Target, a phospholipase D-like domain-containing protein from Alphaproteobacteria (perhaps one domain of it): MKKIAIFLRKELRVNRFSAAVRGALNSPSINNVIICSGFFQEDASYSVSRAKFNLRGRLTSSSPLNLEIFGYYHRQRSAFLRFLGNVVRINRGSPALGVSGYRIPGDKWHAKISIAKINNIPVFASIGSSNITRRAFDNVRNFNYECDVIFWDETVSEIDNIMNEIIGEEAYLFPSVIVANYDEKNPVNATPLPDRILELEREIRRKATPI

Starting binder, a nanobody: EVQLQASGGGLVQAGGSLRLSCAASGRISRLNTMAWFRQAPGKEREFVTAIIPLFDIISYTDSVKGRFTISRDNAKNTVYLEMNSLKPEDTAVYYCATDNPGFISFGSGASRYKYWGQGTQVTVSS

Structure prediction before any mutation:
């Protein structure tokens, strides 16, 4: 796990962050996904679960998924509970999906985090500003200007192929995309990137409570 | 740690009724999915029904639809299974199950559930 991309969302039609997270969600070899956000939009005007969280196409007895959803903000509790219920209803009849809900008390944790794992090994992570909302996670005229950093394991061909397709050959034509590598020779990076992502997960879980 | 206690099994004639209970204690959310499984002699454990208390979402396996009713008492942290119009093929050990606190999905596979009660025997005579 050594690849990094920075996505600066400045174009209406290009939401590389959403494409990356959904690419991981729909990857059959990924069996655990963690999504942490302060807001999951479920209201009369927009349902992010219905728009983006139909997973039936990837779920089989040989490609199970445990989806763990962490909500940060108490003021958004009813939308969060609606999101969890809708994800379960949309994917009803799939024995291969587990869903768990958690909250993180308080309002100090503002980073929005996704982690995707194969058998407890992180192969994808995102850290950034984007909530799970129409303006941040979909393509709408009044979209938010967001910044999200994606980390992935280039040795996992399924994920690397998804990331290269999302970035595309035109990435150098859009200054809104930066690609880098995790330099393990730098003393600050003495810890392998997967282990740093697992420590981040442990910190999240330490602060979280089940719904 | 979660502890589950299933009770209410017994011997009943075909067409009869039984009510099973599963009391949950320990570190558990009242919002967790609670499931019933059953295991006939020489067979694998099979899914019977589950309830997600927060959303009142209920799932039944086809062979029990219309005959079995799952319900809950949040104050007692207890789930019930009302079994009506019992048939000899309903004869099994019945198990209640759940997972870690926060678990809210439907899962028909037994491997999805970490915590299991001791079984209660249901025997339906012809």
């Amino acid at each position: 796990m050594k690849k990094i991309a920075i996505f600066l969302r400045k174009e209406l039609r290009v939401n590389r962050f959403s494409a990356a997270v959904r690419g991981a969600l729909n990857s059959p070899s990924i069996n655990n996904v963690i999504i942490c956000s302060g807001f999951f939009q479920e209201d009369a005007s927009y349902s992010v679960s219905r728009a983006k969280f139909n997973l039936r196409g990837r779920l089989t007895s040989s490609s199970p998924l445990n989806l763990e959803i962490f909500g940060y903000y108490h003021r958004q509790r009813s939308a969060f509970l609606r999101f969890l219920g809708n994800v379960v209803r949309i994917n009803r009849g799939s024995p291969a999906l587990g869903v768990s809900g958690y909250r993180i008390p308080g309002d100090k944790w503002h980073a929005k985090i996704s982690i995707a794992k194969i058998n407890n090994i992180p192969v994808f992570a995102s850290i950034g500003s984007s909530n799970i909302t129409r303006r941040a996670f979909d393509n709408v005229r009044n979209f938010n200007y967001e910044c999200d950093v994606i980390f992935w394991d280039e040795t996992v061909s399924e994920i690397d192929n998804i990331m290269n397709e999302i970035i595309g050959e035109e990435a150098y034509l859009f200054p809104s995309v930066i690609v880098a590598n995790y330099d393990e020779k730098n003393p600050v990076n003495a810890t392998p990137l997967p282990d740093r992502i697992l420590e981040l997960e442990r910190e999240i879980r330490r602060k979280a409570t089940p719904i | 740690e979660v502890q589950l206690q299933a009770s209410g099994g017994g011997l009943v004639q075909a067409g009869g009724s039984l009510r099973l209970s599963c009391a949950a204690s320990g570190r558990i959310s009242r919002l967790n999915t609670m499931a019933w499984f059953r295991q006939a002699p020489g067979k694998e454990r099979e899914f019977v029904t589950a309830i997600i208390p927060l959303f009142d979402i209920i799932s039944y396996t086809d062979s029990v639809k219309g005959r079995f009713t799952i319900s809950r008492d949040n104050a007692k942290n207890t789930v019930y299974l009302e079994m009506n119009s019992l048939k000899p093929e309903d004869t099994a050990v019945y198990y209640c199950a759940t997972d870690n606190p926060g678990f809210i999905s439907f899962g028909s596979g037994a491997s999805r559930y970490k915590y299991w009660g001791q079984g209660t025997q249901v025997t339906v005579s012809s």

Both chains are numbered sequentially as shown, so nanobody positions don't follow an antibody scheme.

The site on the target combines three surfaces. A helical face offers R77, L81, L84, G85, V88 and R89. A strand runs from L97 to Y102, with N66 on another strand. Loops add G93, S94, P95, P210 and I211. Much of this is greasy or lacks side chains, so exposed backbone matters.

In the starting nanobody, S29 and L31 of CDR1 meet target I211. In CDR2, L54 lies against L81, F55 against L84 and G85, and I57 against R89. CDR3 does the most: P101 rests on P210, G102 pairs backbone to backbone with G101, I104 and S105 do the same with V99, and R112 reaches the backbone of P95.

Everything below, structures and outcomes alike, comes from a computer model: the effects are plausible predictions that no experiment has checked. Each candidate is compared with the working design, the best so far, and replaces it only if it scores higher.

What happens when CDR3 of the starting nanobody takes G102F + R112S?

The candidate is inferior by the score, and by a wide margin. G102 had paired with the backbone of target G101, while the R112 side chain hydrogen-bonded to the backbone of P95 and lay against A96. The model finds no reliable placement for the variant, so its new contacts can't be read. One possible reason is that serine is shorter than arginine and carries no charge.

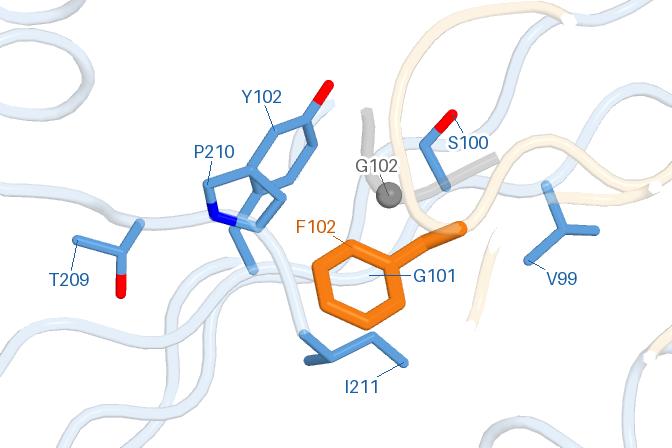
G102F, with the variant laid onto the earlier design's pose: old side chain gray, new one orange, and target residues including V99, G101, P210 and I211 blue. The close-ups each come from a single predicted structure, whose polar contacts are dashed; the text counts only contacts that most of the models share.

How does G102F fare alongside I104V + F106R, again in CDR3?

This candidate is computed to be strongly unfavorable. I104 had sat against target L84 and V99, also pairing with V99 through its backbone, and F106 had only grazed S94 and L97. None of these contacts can be traced in the variant, whose position is unsettled. Replacing an aromatic ring with a charged chain at 106 may contribute, but the three swaps can't be separated.

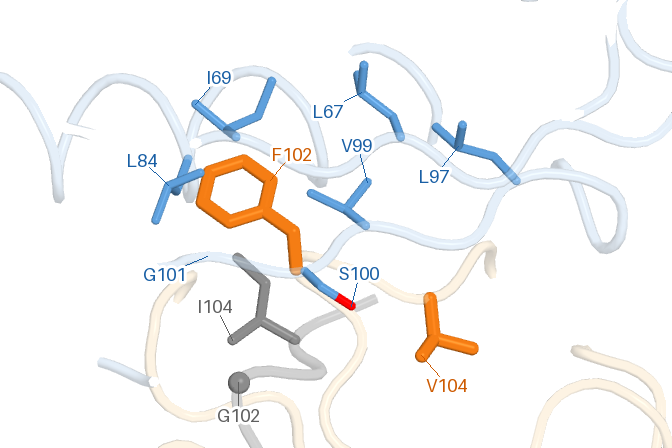
G102F and I104V, with the variant laid onto the earlier design's pose, near target L84, V99, S100 and G101.

Would tyrosine suit position 102 in the candidate G102Y + S108V?

A large predicted loss follows. The old glycine offered only its backbone to target G101, and S108 had slight contact with P95. The model doesn't settle on a pose here either, and the contacts don't show which swap matters more.

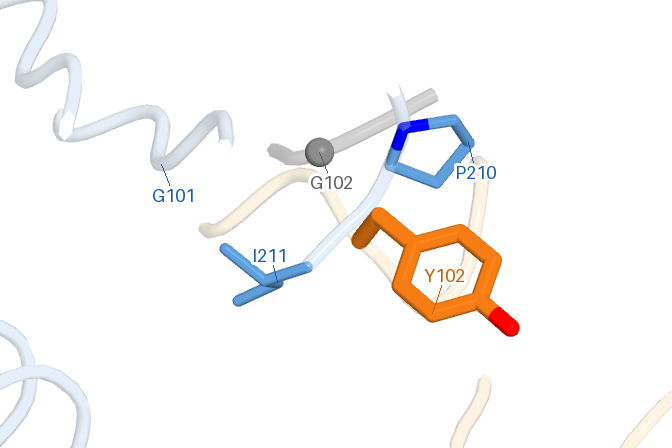
G102Y beside target G101, P210 and I211.

What if G102F comes with I58A in CDR2 and F103Q next door, as I58A + G102F + F103Q?

This one is superior by the score, and all three swaps are carried forward. The nanobody shifts on the target. F102 now pairs backbone to backbone with I211, and the Q103 side chain hydrogen-bonds to the backbone of G101 and lies against Y102, where F103 had made only loose contact. A58 grazes G93; I58 had touched nothing steadily. Elsewhere L31 reaches L81, I57 reaches G85, and the S59 side chain bonds to the backbone of G93. In exchange, F55 leaves L84, P101 leaves P210, and I104 gives up its backbone pairing with V99. Glutamine's polar side chain probably suits the exposed backbone at G101, though the gain belongs to the trio.

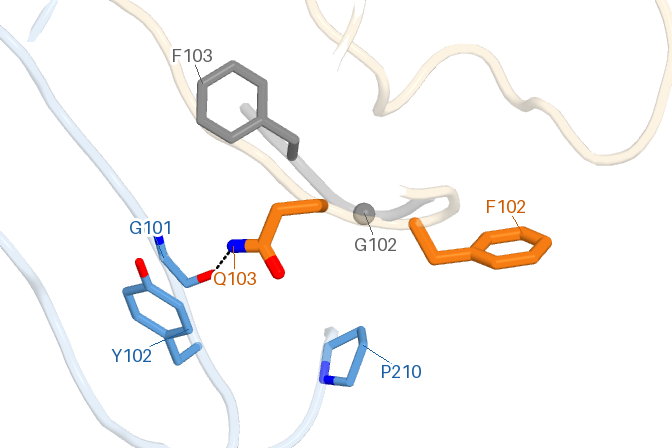
G102F and F103Q, with the old binder laid onto the new pose, near target G101, Y102 and P210.

Can the new working design accept L54Y + F55L in CDR2 with R112H in CDR3?

By the score it is far inferior. F55 had covered target L81 and G85, with its backbone hydrogen-bonded to R89; L54 had brushed L81; and R112 had hydrogen-bonded to N66 and S100. The variant has no dependable pose. Leucine keeps the greasy character at 55 but not the aromatic ring, which may be part of the cost.

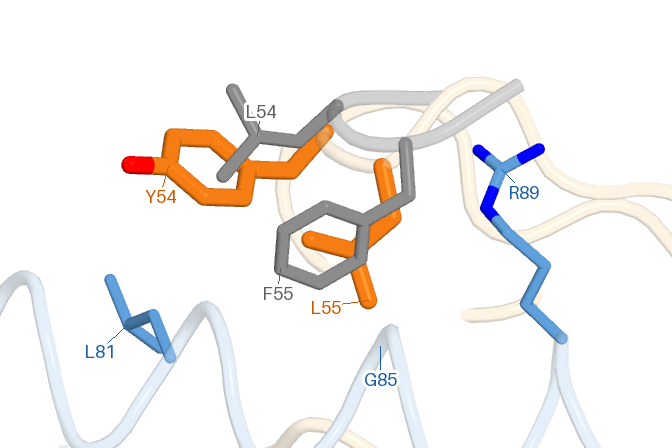
F55L and L54Y near target L81, G85 and R89.

What do F55R + S59I + G107R do to the working design?

They are computed to be very unfavorable together. F55 had rested on L81 and G85 of the target, the S59 side chain had held the backbone of G93, and G107 had lightly met L97 and G98. Where the variant would sit is unclear. Arginine at 55 would bring positive charge close to target R89, also positive, a likely source of trouble.

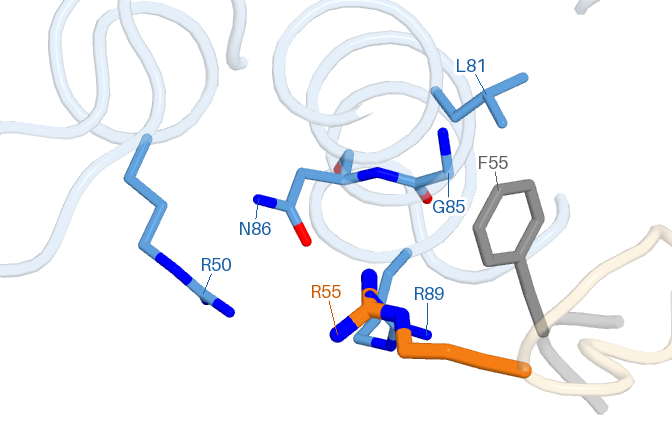
F55R, with the variant laid onto the earlier design's pose, near target R50, L81, G85, N86 and R89.

Is a milder set, F55N + S59T + F106I, easier to absorb?

The result is a predicted loss, again a large one. F106 had lain against target V88 while its backbone paired with V99, and F55 and S59 had held the contacts already described. The model can't place the variant with confidence. Asparagine is small and polar, so it probably covers the greasy L81 less well than phenylalanine; how much each swap costs is unknown.

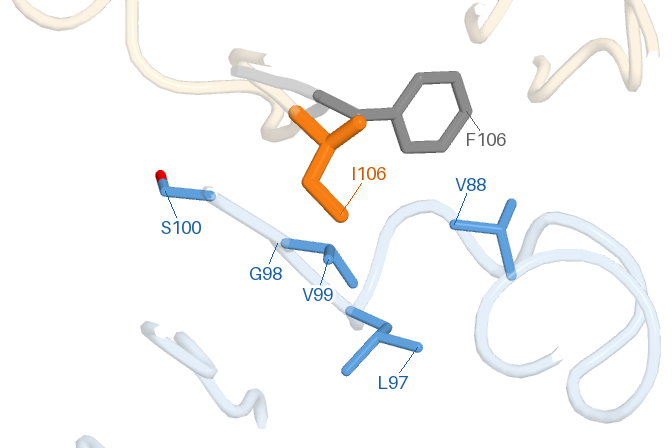
F106I, with the variant laid onto the earlier design's pose, near target V88, L97, G98, V99 and S100.

How does CDR3 respond to a negative charge in F106E + R112N?

Far worse than the working design, by the score. The phenylalanine had contacted V88, and R112 had bonded to N66 and S100. Neither set of contacts can be confirmed in the variant, as its pose is uncertain. A charged glutamate is probably a poor partner for greasy V88.

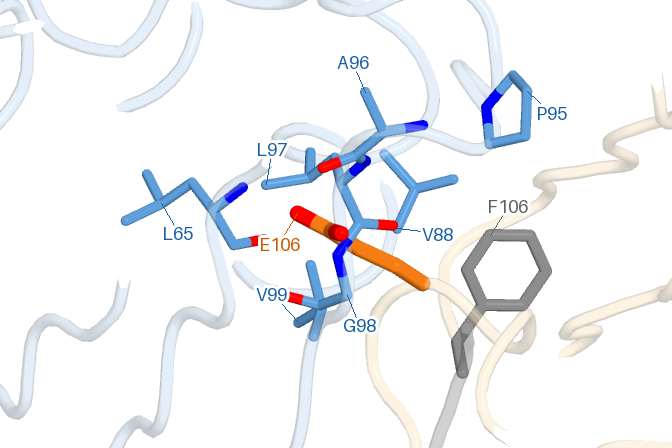
F106E, with the variant laid onto the earlier design's pose, near target V88, P95, A96, L97 and V99.

Could greasy, non-aromatic side chains serve in Q103V + F106I?

This pair is computed to be heavily unfavorable. Q103 had bonded to the backbone of target G101 and touched Y102; F106 had covered V88. No trustworthy arrangement emerges for the variant. Valine's side chain can't form hydrogen bonds, which may explain some of the loss at 103.

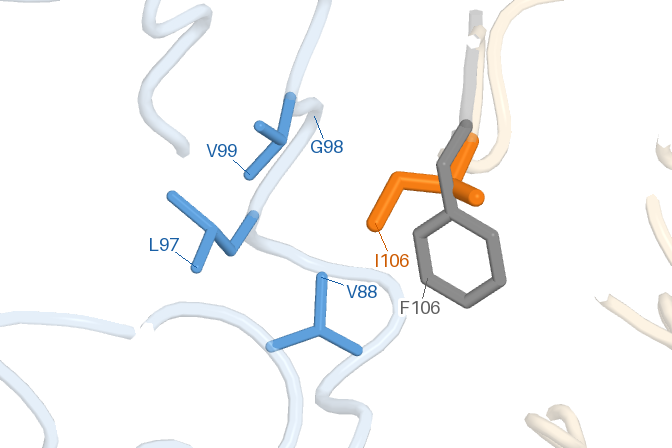
F106I near target V88, L97, G98 and V99.

What does D99T + I104V, a pair of modest CDR3 swaps, bring?

It brings a predicted gain, and both swaps join the working design. Position 99 has no steady target contact before or after. V104 keeps everything I104 had: L84, I211 and a backbone pairing with G101. The one new contact is a hydrogen bond from S105 to S100. These contacts hardly explain the improvement, and the two swaps were not tested apart.

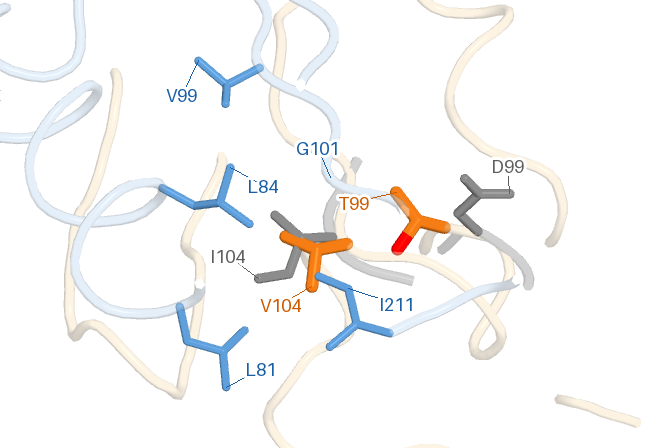
I104V and D99T near target L81, L84, V99, G101 and I211.

Does F106R + G107F help the updated design?

No: the candidate is inferior by a long way. F106 had been seated on target V88, and G107 had only skimmed L97 and G98. The variant's pose can't be trusted. Phenylalanine at 107 adds bulk where there was no side chain, which may be hard to fit.

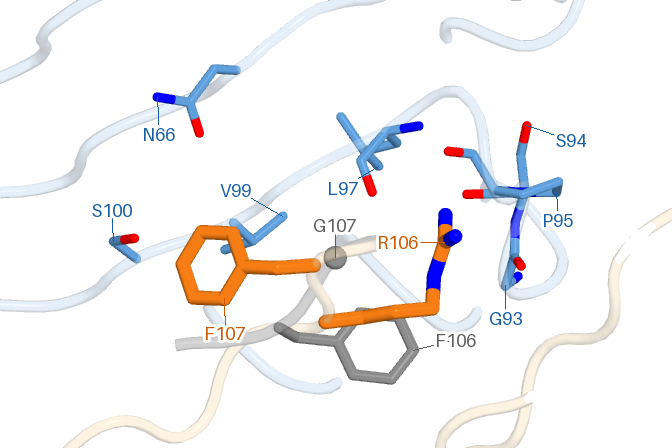
F106R and G107F, with the variant laid onto the earlier design's pose, near target N66, S94, P95, L97 and V99.

What becomes of arginine at 106 within N100R + S105P + F106R?

The candidate is unfavorable by the score, though here the model does produce a readable, shifted pose. R106 hydrogen-bonds to target N66 and lies along P64, A96 and L97, but contact with V88 and the backbone pairing with V99 are gone. P105 has only light contact with L97 and G98, having lost the bond S105 made to S100, and R100 just reaches P210. I52 now meets V88, F55 meets R89 and F102 meets L84, while F55 loses L81 and its backbone bond to R89, and I57 loses G85. Proline's side chain can't hydrogen-bond, so it can't replace serine there.

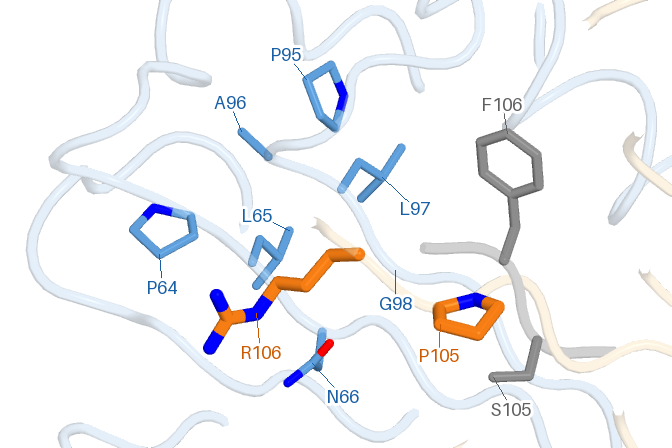
F106R and S105P, with the old binder laid onto the new pose, near target P64, N66, A96, L97 and G98.

How does P101G + F106R + G109L compare?

A steep predicted loss. Neither P101 nor G109 had steady contact with the target, whereas F106 had V88 and V99. The variant has no clear pose. Losing the aromatic ring at 106 is the likeliest contact-based reason, but the other two swaps may also matter.

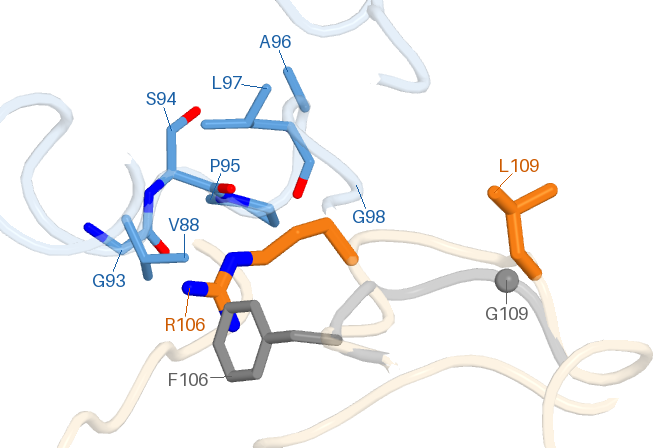
F106R and G109L, with the variant laid onto the earlier design's pose, near target V88, S94, P95, A96 and L97.

What follows from L31F + S59T + F102G, spread over all three CDRs?

The score puts it far below the working design, even though its pose is readable. T59 keeps the side-chain bond to the backbone of G93. F31 meets L81 more loosely than L31 did, yet L54 now covers L81, and G102 gains a backbone pairing with I211. The contacts don't account for so large a drop.

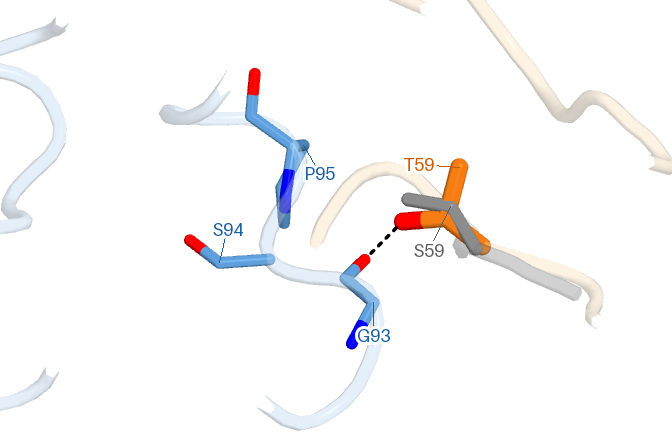
S59T near target G93, S94 and P95.

Does the working design tolerate S59Y + V104S + R112Y?

It is computed to be far less favorable. S59 had held G93, V104 had nestled against L84 and I211, and R112 had bonded to N66 and S100. The model offers no firm placement for the variant. Serine is more polar than valine, so it is probably a weaker match for the greasy pair at 104.

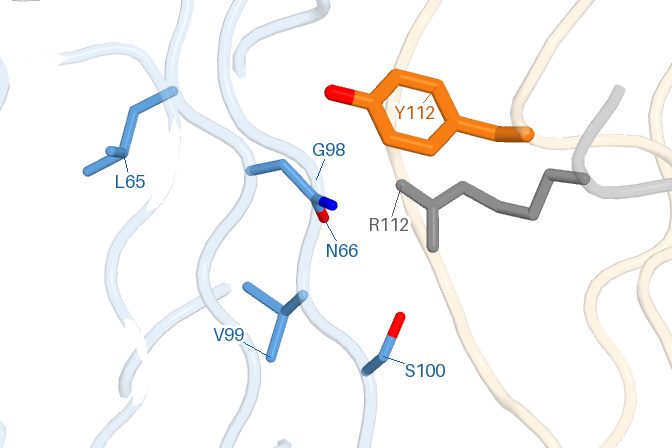
R112Y near target L65, N66, G98, V99 and S100.

What if two arginines enter CDR3 as F106R + S108R?

The swaps give a severe predicted loss. F106 had supplied the contact with V88, and the S108 side chain had bonded to the backbone of P95. Neither can be followed in the variant, which lacks a settled pose. Arginine is much larger than serine, so crowding at 108 is possible.

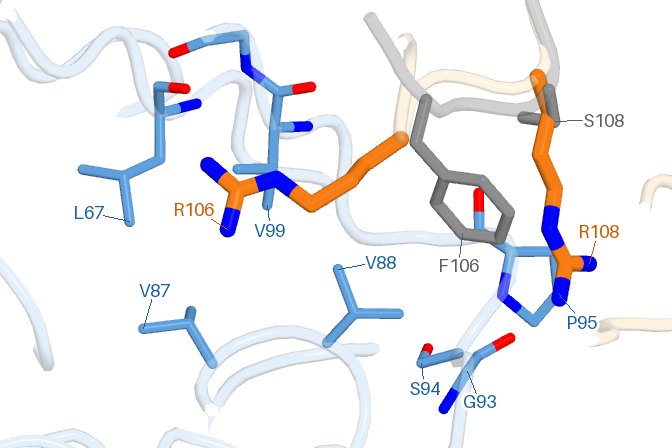
F106R and S108R, with the variant laid onto the earlier design's pose, near target V88, S94, P95, V99 and S100.

And Q103V + R112G?

This candidate is markedly inferior by the score. V103 meets Y102 and P210, where Q103 had only light contact with G101 and Y102. F47 gains P95, F106 gains G93, and F102 pairs with the backbone of I211. But G112 touches nothing steadily, so the bonds to N66 and S100 are gone. Glycine has no side chain to replace them, which may outweigh the gains.

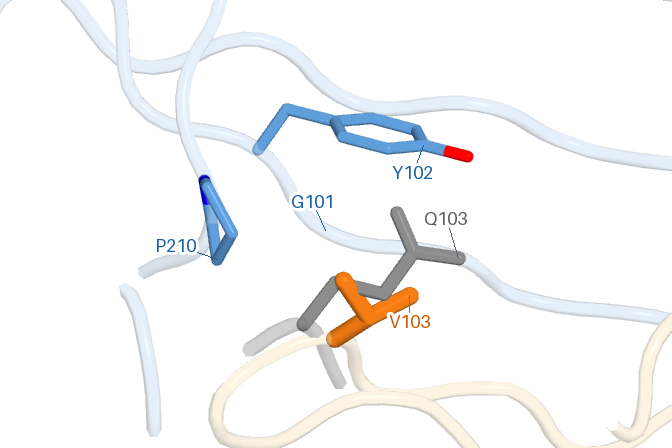
Q103V near target G101, Y102 and P210.

The overall best is therefore the working design carrying I58A + D99T + G102F + F103Q + I104V, predicted to be far better than the start, with a confidently modelled interface: EVQLQASGGGLVQAGGSLRLSCAASGRISRLNTMAWFRQAPGKEREFVTAIIPLFDIASYTDSVKGRFTISRDNAKNTVYLEMNSLKPEDTAVYYCATTNPFQVSFGSGASRYKYWGQGTQVTVSS

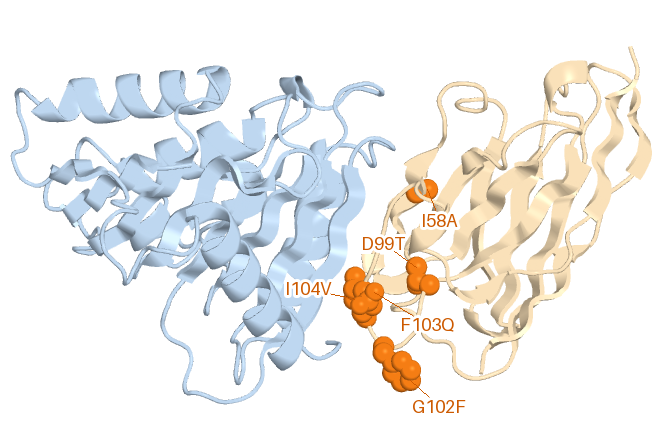
The whole final complex, target pale blue and binder pale orange, with side chains that differ from the start as orange spheres.

What does this target want from a binder? The predictions favor an aromatic F55 over L81 and G85 and an aromatic F106 against V88; leucine, arginine and asparagine at 55, and arginine, isoleucine and glutamate at 106, all came in losing sets. They favor a small greasy residue at 104 between L84 and I211, and small hydroxyl side chains at 59, 105 and 108 facing G93, S100 and P95. R112 looks valuable for reaching N66 and S100: serine, histidine, asparagine, tyrosine and glycine all appeared in losing candidates. Position 102 depends on its company, since phenylalanine lost twice before succeeding beside I58A and F103Q. What to avoid, on this evidence, is charge at 55 or 106, bulk at 107 or 108, and the loss of R112. Because every candidate combined swaps, these remain likely lessons rather than isolated effects.